# Reshaping a minibinder for a GntR-type protein

Target, an HTH gntR-type domain-containing protein: MTNTPPTPIPSSSHRPVSLTPPASRLRHALLEMLADEAVGHGARLPSERQMMASLGTTRITLREALMQLEAEGRIYRENRRGWFVSPPRLHYDLLACLPFREMVESQQRKADTRLVEARRFPAPPRVAARLGIREGTPVYRIARARRVDGRPVLYVEHHLRTDCFPGILEHDLETHSLTELYRSHYGMRVSRVSFELCSTVLDEQAADALRAAAGGPAQRVTRINYDQNGRAIDCDDELWRHDAIELTLSAAPQSGS

Starting minibinder, 63 residues: MSDKDEIWEFDLQPGQGLPIFPPQVTLYDTDGELPAEEVKVKIVRKKDGSIEVFIDIVYPPED

At the site, binder strand 5 paired with the target strand running from Ser191 to Leu197, and binder strand 3 paired with target Leu247 and Leu249. The target's N-terminal tail and its loop around Leu95 supplied further contacts. All structures and binding changes described here were computed, not measured.

Each round altered the parent, meaning the best design up to that point.

## The paired strands and their flanks

Round 1 combined F21Y and Q24D. Binder Phe21, in strand 2, had no lasting target contact, while Gln24, in strand 3, shared a backbone hydrogen bond with target Leu247. In simulations of the complex, the variant was predicted to bind more favorably than the starting design and became the parent.

The binder shifted. Tyr21 rested against target Glu246, Asp24 made no stable contact, and in strand 2, Leu18 paired with target Leu249 while Ile20 met target Leu197. Engaging strand 2 probably outweighed the contacts lost, though neither replacement could be credited alone.

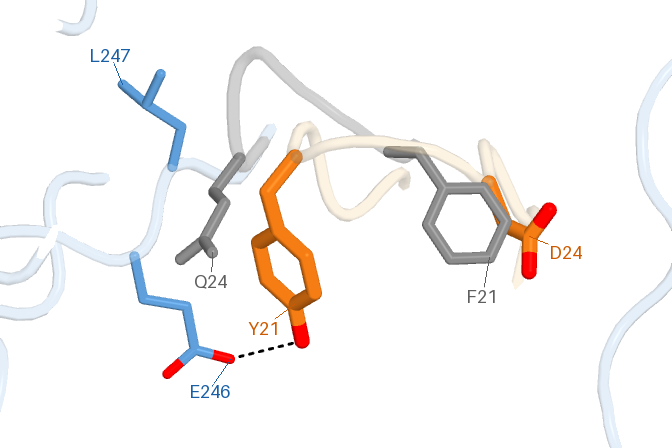
F21Y and Q24D near target Glu246 and Leu247, with the old binder overlaid on the new pose, old side chains gray, new ones orange and target residues blue. The close-ups each come from a single predicted structure, whose polar contacts are dashed; some don't hold up in repeat predictions, and the text doesn't count them.

Round 2 tried I7D and V58N. Binder Ile7, in strand 1, made no consistent contact, and Val58, in strand 5, lay against target Arg192. The pair greatly weakened predicted binding and was discarded. No reliable arrangement of the complex emerged. Aspartate and asparagine suit strands less well than branched hydrophobic residues, so either might have unsettled the sheet.

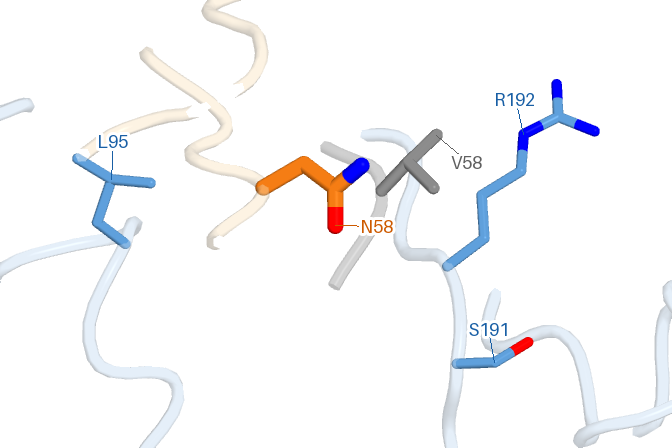
V58N overlaid on the parent's pose, near target Leu95, Ser191 and Arg192.

Round 3 revisited Ile7 with I7T and added L27I in strand 3, where Leu27 grazed target Pro5. These replacements were expected to leave affinity about intact, and the parent stayed. Neither new residue held a target contact, although binder Pro22 and Asp56 gained packing against target Gln219 and Arg192, respectively. Threonine and isoleucine both favor strands, which may explain the tolerance.

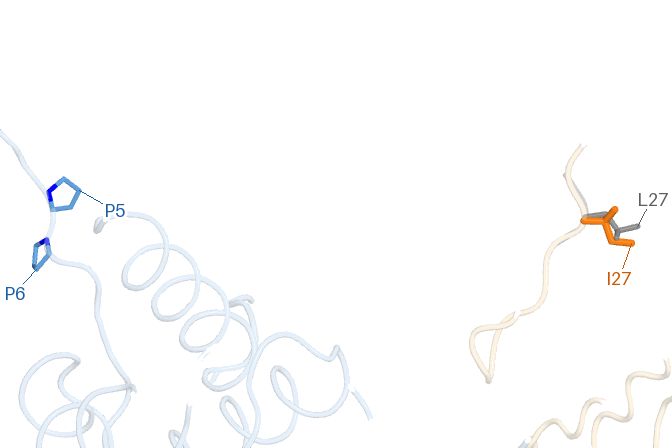
L27I beside target Pro5 and Pro6.

Round 4 paired A36S with E52Q. Binder Ala36, in a loop, brushed target Leu95, and Glu52, in strand 5, lightly touched target Leu197 and Cys198. Computed binding strength shrank sharply, and both replacements were dropped. The binder could not be placed with confidence, a result those faint contacts did not explain.

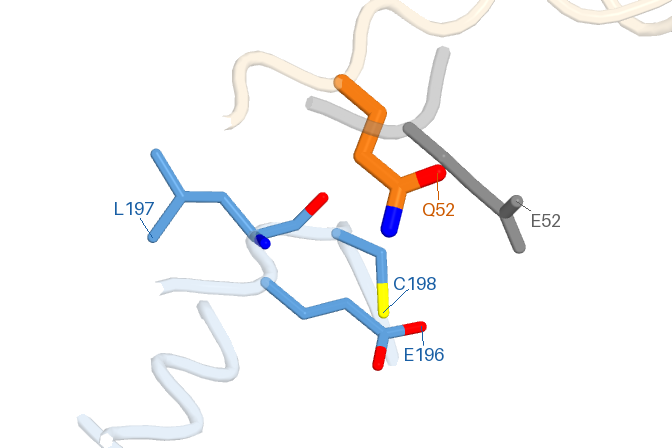
E52Q overlaid on the parent's pose, near target Glu196, Leu197 and Cys198.

## Strand 5 and the surrounding loops

Round 5 introduced P22F and I57L. Binder Pro22 sat in a loop without a regular target partner, whereas Ile57 nestled against target Leu95 and Phe195 and paired with the backbone of target Val193. With both replacements in place, modelled binding fell steeply, so the parent was retained. The variant had no dependable pose. Losing proline's rigidity or moving the side-chain branch at position 57 could each have spoiled the fit.

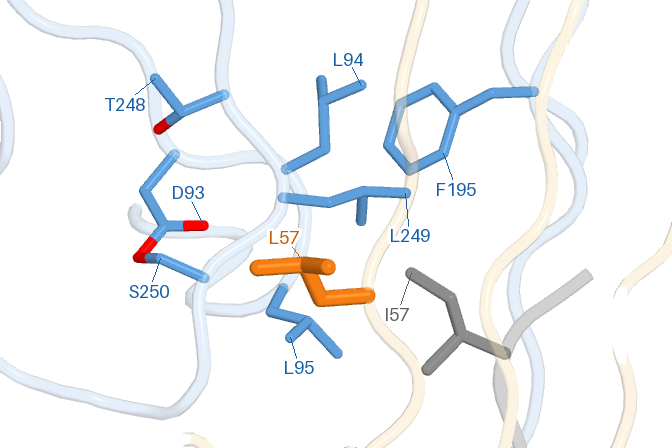
I57L overlaid on the parent's pose, near target Leu95, Phe195 and Leu249.

Round 6 tested E62H in the binder's C-terminal loop, where Glu62 leaned on target Arg189. The variant was predicted to bind about as favorably as the parent and was not adopted. His62 lost that contact, while binder Tyr59 gained one with target Val193. The glutamate's contact, probably exposed to water, seemed to contribute little.

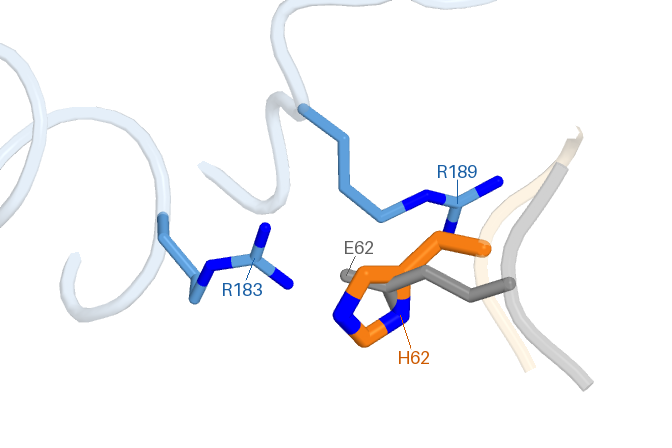
E62H near target Arg183 and Arg189.

Round 7 made D56Y and Y59W in strand 5. Asp56 formed a salt bridge with target Arg192 and a hydrogen bond with target Ser194. Tyr59 lay against target Ser191 and hydrogen-bonded to its backbone and that of Leu95. Together the replacements severely weakened predicted binding and were rejected. No trustworthy pose was found. Tyrosine lacks aspartate's charge, and the bulkier tryptophan lacks tyrosine's hydroxyl, so either could have disrupted this polar network.

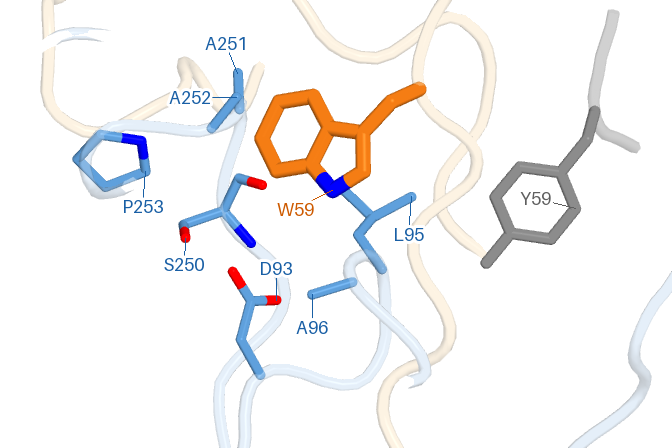
Y59W overlaid on the parent's pose, near target Asp93, Leu95 and Ala251.

Round 8 combined W8F and E62D. Binder Trp8, in strand 1, skimmed target Thr4 and Pro5, and Glu62 touched target Arg189. Affinity was expected to remain much the same, and neither replacement was kept. Phe8 made no lasting contact, while Asp62 stayed against Arg189 and formed a salt bridge with target Arg183. Again, charge pairing at this end appeared to matter little.

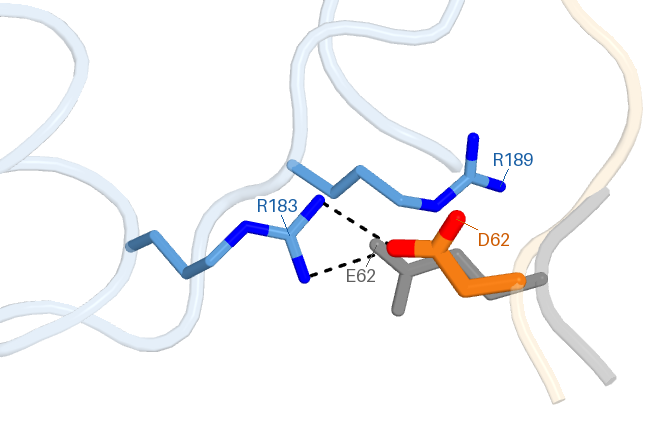
E62D near target Arg183 and Arg189.

Round 9 brought in T30I and F54S. Binder Thr30, in a loop, brushed target Ser250 and Ala251, and Phe54, in strand 5, rested on target Glu196. Predicted binding strength dropped far below that of the parent, which stayed. The binder's placement was uncertain. Serine may have removed useful aromatic packing, or isoleucine may have disturbed the loop.

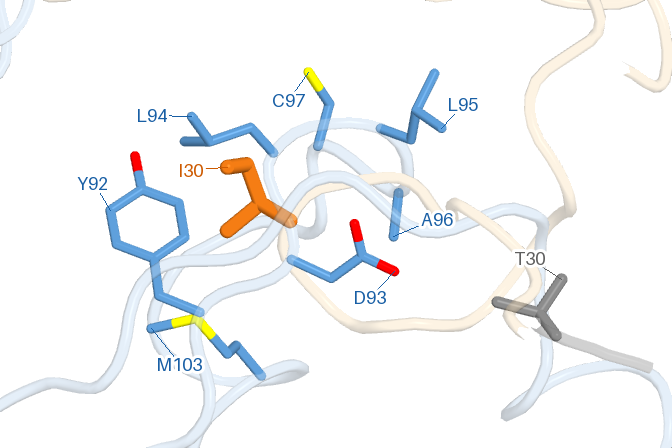
T30I overlaid on the parent's pose, near target Tyr92 through Cys97 and Met103.

Round 10 tested I57Y alone, at the isoleucine lying against target Leu95 and Phe195. With tyrosine in place, computed binding fell sharply, and the variant was set aside. It had no convincing pose. A large ring with a polar tip probably fitted this hydrophobic patch poorly. A need for isoleucine's particular shape would also agree with round 5.

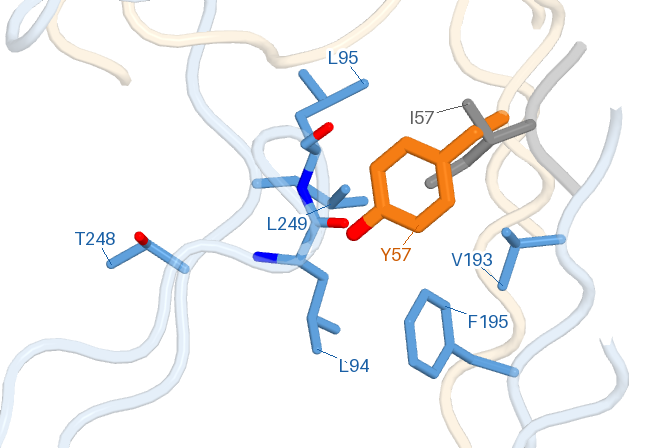
I57Y overlaid on the parent's pose, near target Leu95, Val193 and Phe195.

## Around target Leu197

Round 11 made V53T in strand 5, where Val53 met target Leu197 through both packing and a backbone hydrogen bond. In simulations, the variant was predicted to bind far more favorably and became the parent.

Thr53 preserved both interactions, as suited a residue shaped like valine but with a hydroxyl in place of one methyl. Elsewhere, binder Tyr21 reached target Gln219 and His242, hydrogen-bonding to the latter's backbone, while binder Leu18 lost its packing against target Leu249. A subtle repositioning may have helped, since the local contacts did not explain the gain.

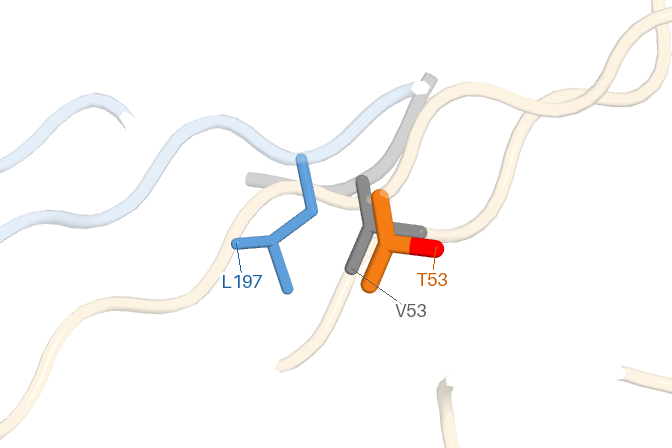
V53T beside target Leu197.

Round 12 reversed the neighboring charge with E52R, where Glu52 only grazed target Leu197 and Cys198. The replacement weakened modelled binding and was dropped. Arg52 formed a salt bridge with target Glu196 and pressed against Cys198, but binder Tyr21 and Pro22 lost packing against target His242 and Arg89, respectively. Those distant losses may have outweighed the attractive new charge pair.

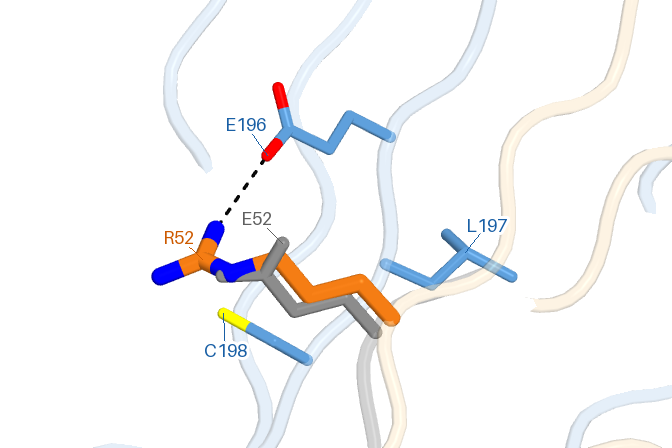
E52R near target Glu196, Leu197 and Cys198.

## Target Leu247 and the N-terminal tail

Round 13 paired P19G with T26V. Binder Pro19, in strand 2, lightly touched target Leu247 and Thr248, while Thr26, in strand 3, no longer had a stable target contact. The pair was expected to raise affinity, and this variant became the parent.

Contacts at both positions stayed as they were. However, binder Leu18 regained its packing against target Leu249, and Tyr21 traded its Gln219 contact and His242 hydrogen bond for packing and a hydrogen bond with target Glu246. Binder Ile20 lost contact with target Thr248. Glycine may have let strand 2 relax, or valine may have steadied strand 3, but their effects were not separated.

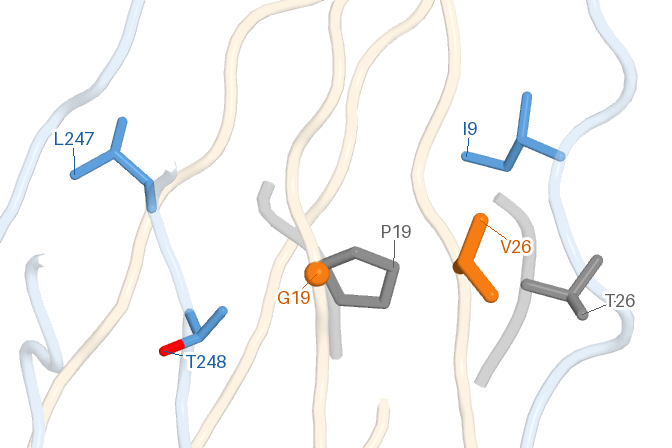
P19G and T26V near target Ile9, Leu247 and Thr248.

Round 14 moved to the binder's C-terminal loop with P60Y, where Pro60 skimmed target Arg189. With tyrosine in place, predicted binding stayed roughly level, and the parent was kept. Tyr60 found no steady partner, so its ring probably added nothing to the interface.

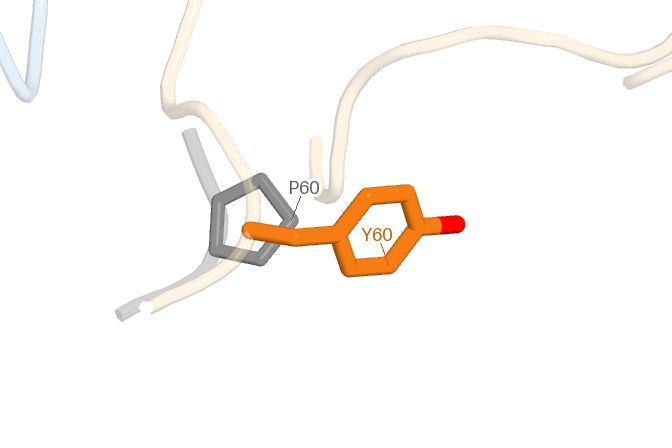
P60Y, with no target residue close enough to be drawn.

Round 15 tried F10S in strand 1, where Phe10 had no persistent target contact. The variant was predicted to bind less favorably than the parent and was discarded. Ser10 made no lasting contact either, leaving the loss unexplained by the interface. The phenylalanine may have supported the binder's own fold.

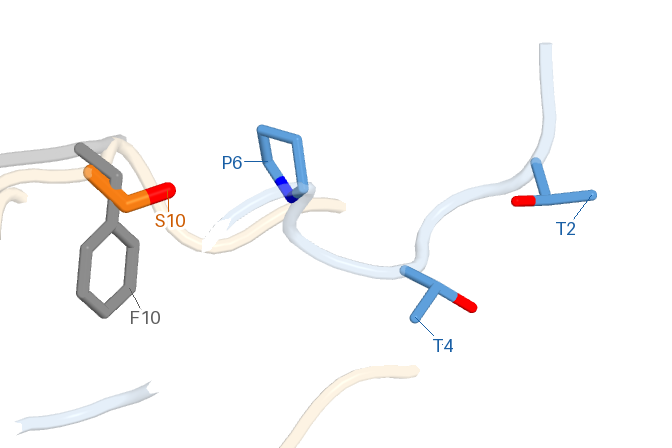
F10S near target Thr2, Thr4 and Pro6.

## The interface as a whole

The best design came from round 13 and carried P19G, F21Y, Q24D, T26V and V53T. Its interface was modelled with confidence, and its predicted binding was far better than at the start.

Its sequence: MSDKDEIWEFDLQPGQGLGIYPPDVVLYDTDGELPAEEVKVKIVRKKDGSIETFIDIVYPPED

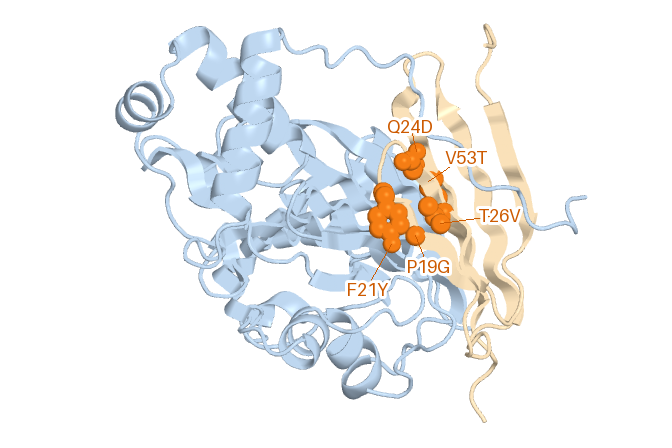
The final complex, with the target pale blue, the binder pale orange and side chains that differ from the start as orange spheres.

The predictions favored a binder that paired with two target strands. Along target Ser191 to Leu197, the clearest preferences were threonine at binder position 53 and isoleucine at 57. Aromatic Phe54, acidic Asp56, hydrophobic Ile55 and Val58, and hydrogen-bonding Tyr59 completed that edge, although none was tested alone. Along target Glu246 to Leu249, the favored binder offered hydrophobic Leu18 and Ile20 and a hydrogen-bonding tyrosine at 21, accompanied by Gly19, Asp24 and Val26.

Binder positions 60 and 62 tolerated the replacements tried. The predictions argued against a bulky aromatic at 57, arginine at 52 and serine at 10, and suggested caution in altering the side chains from 54 to 59.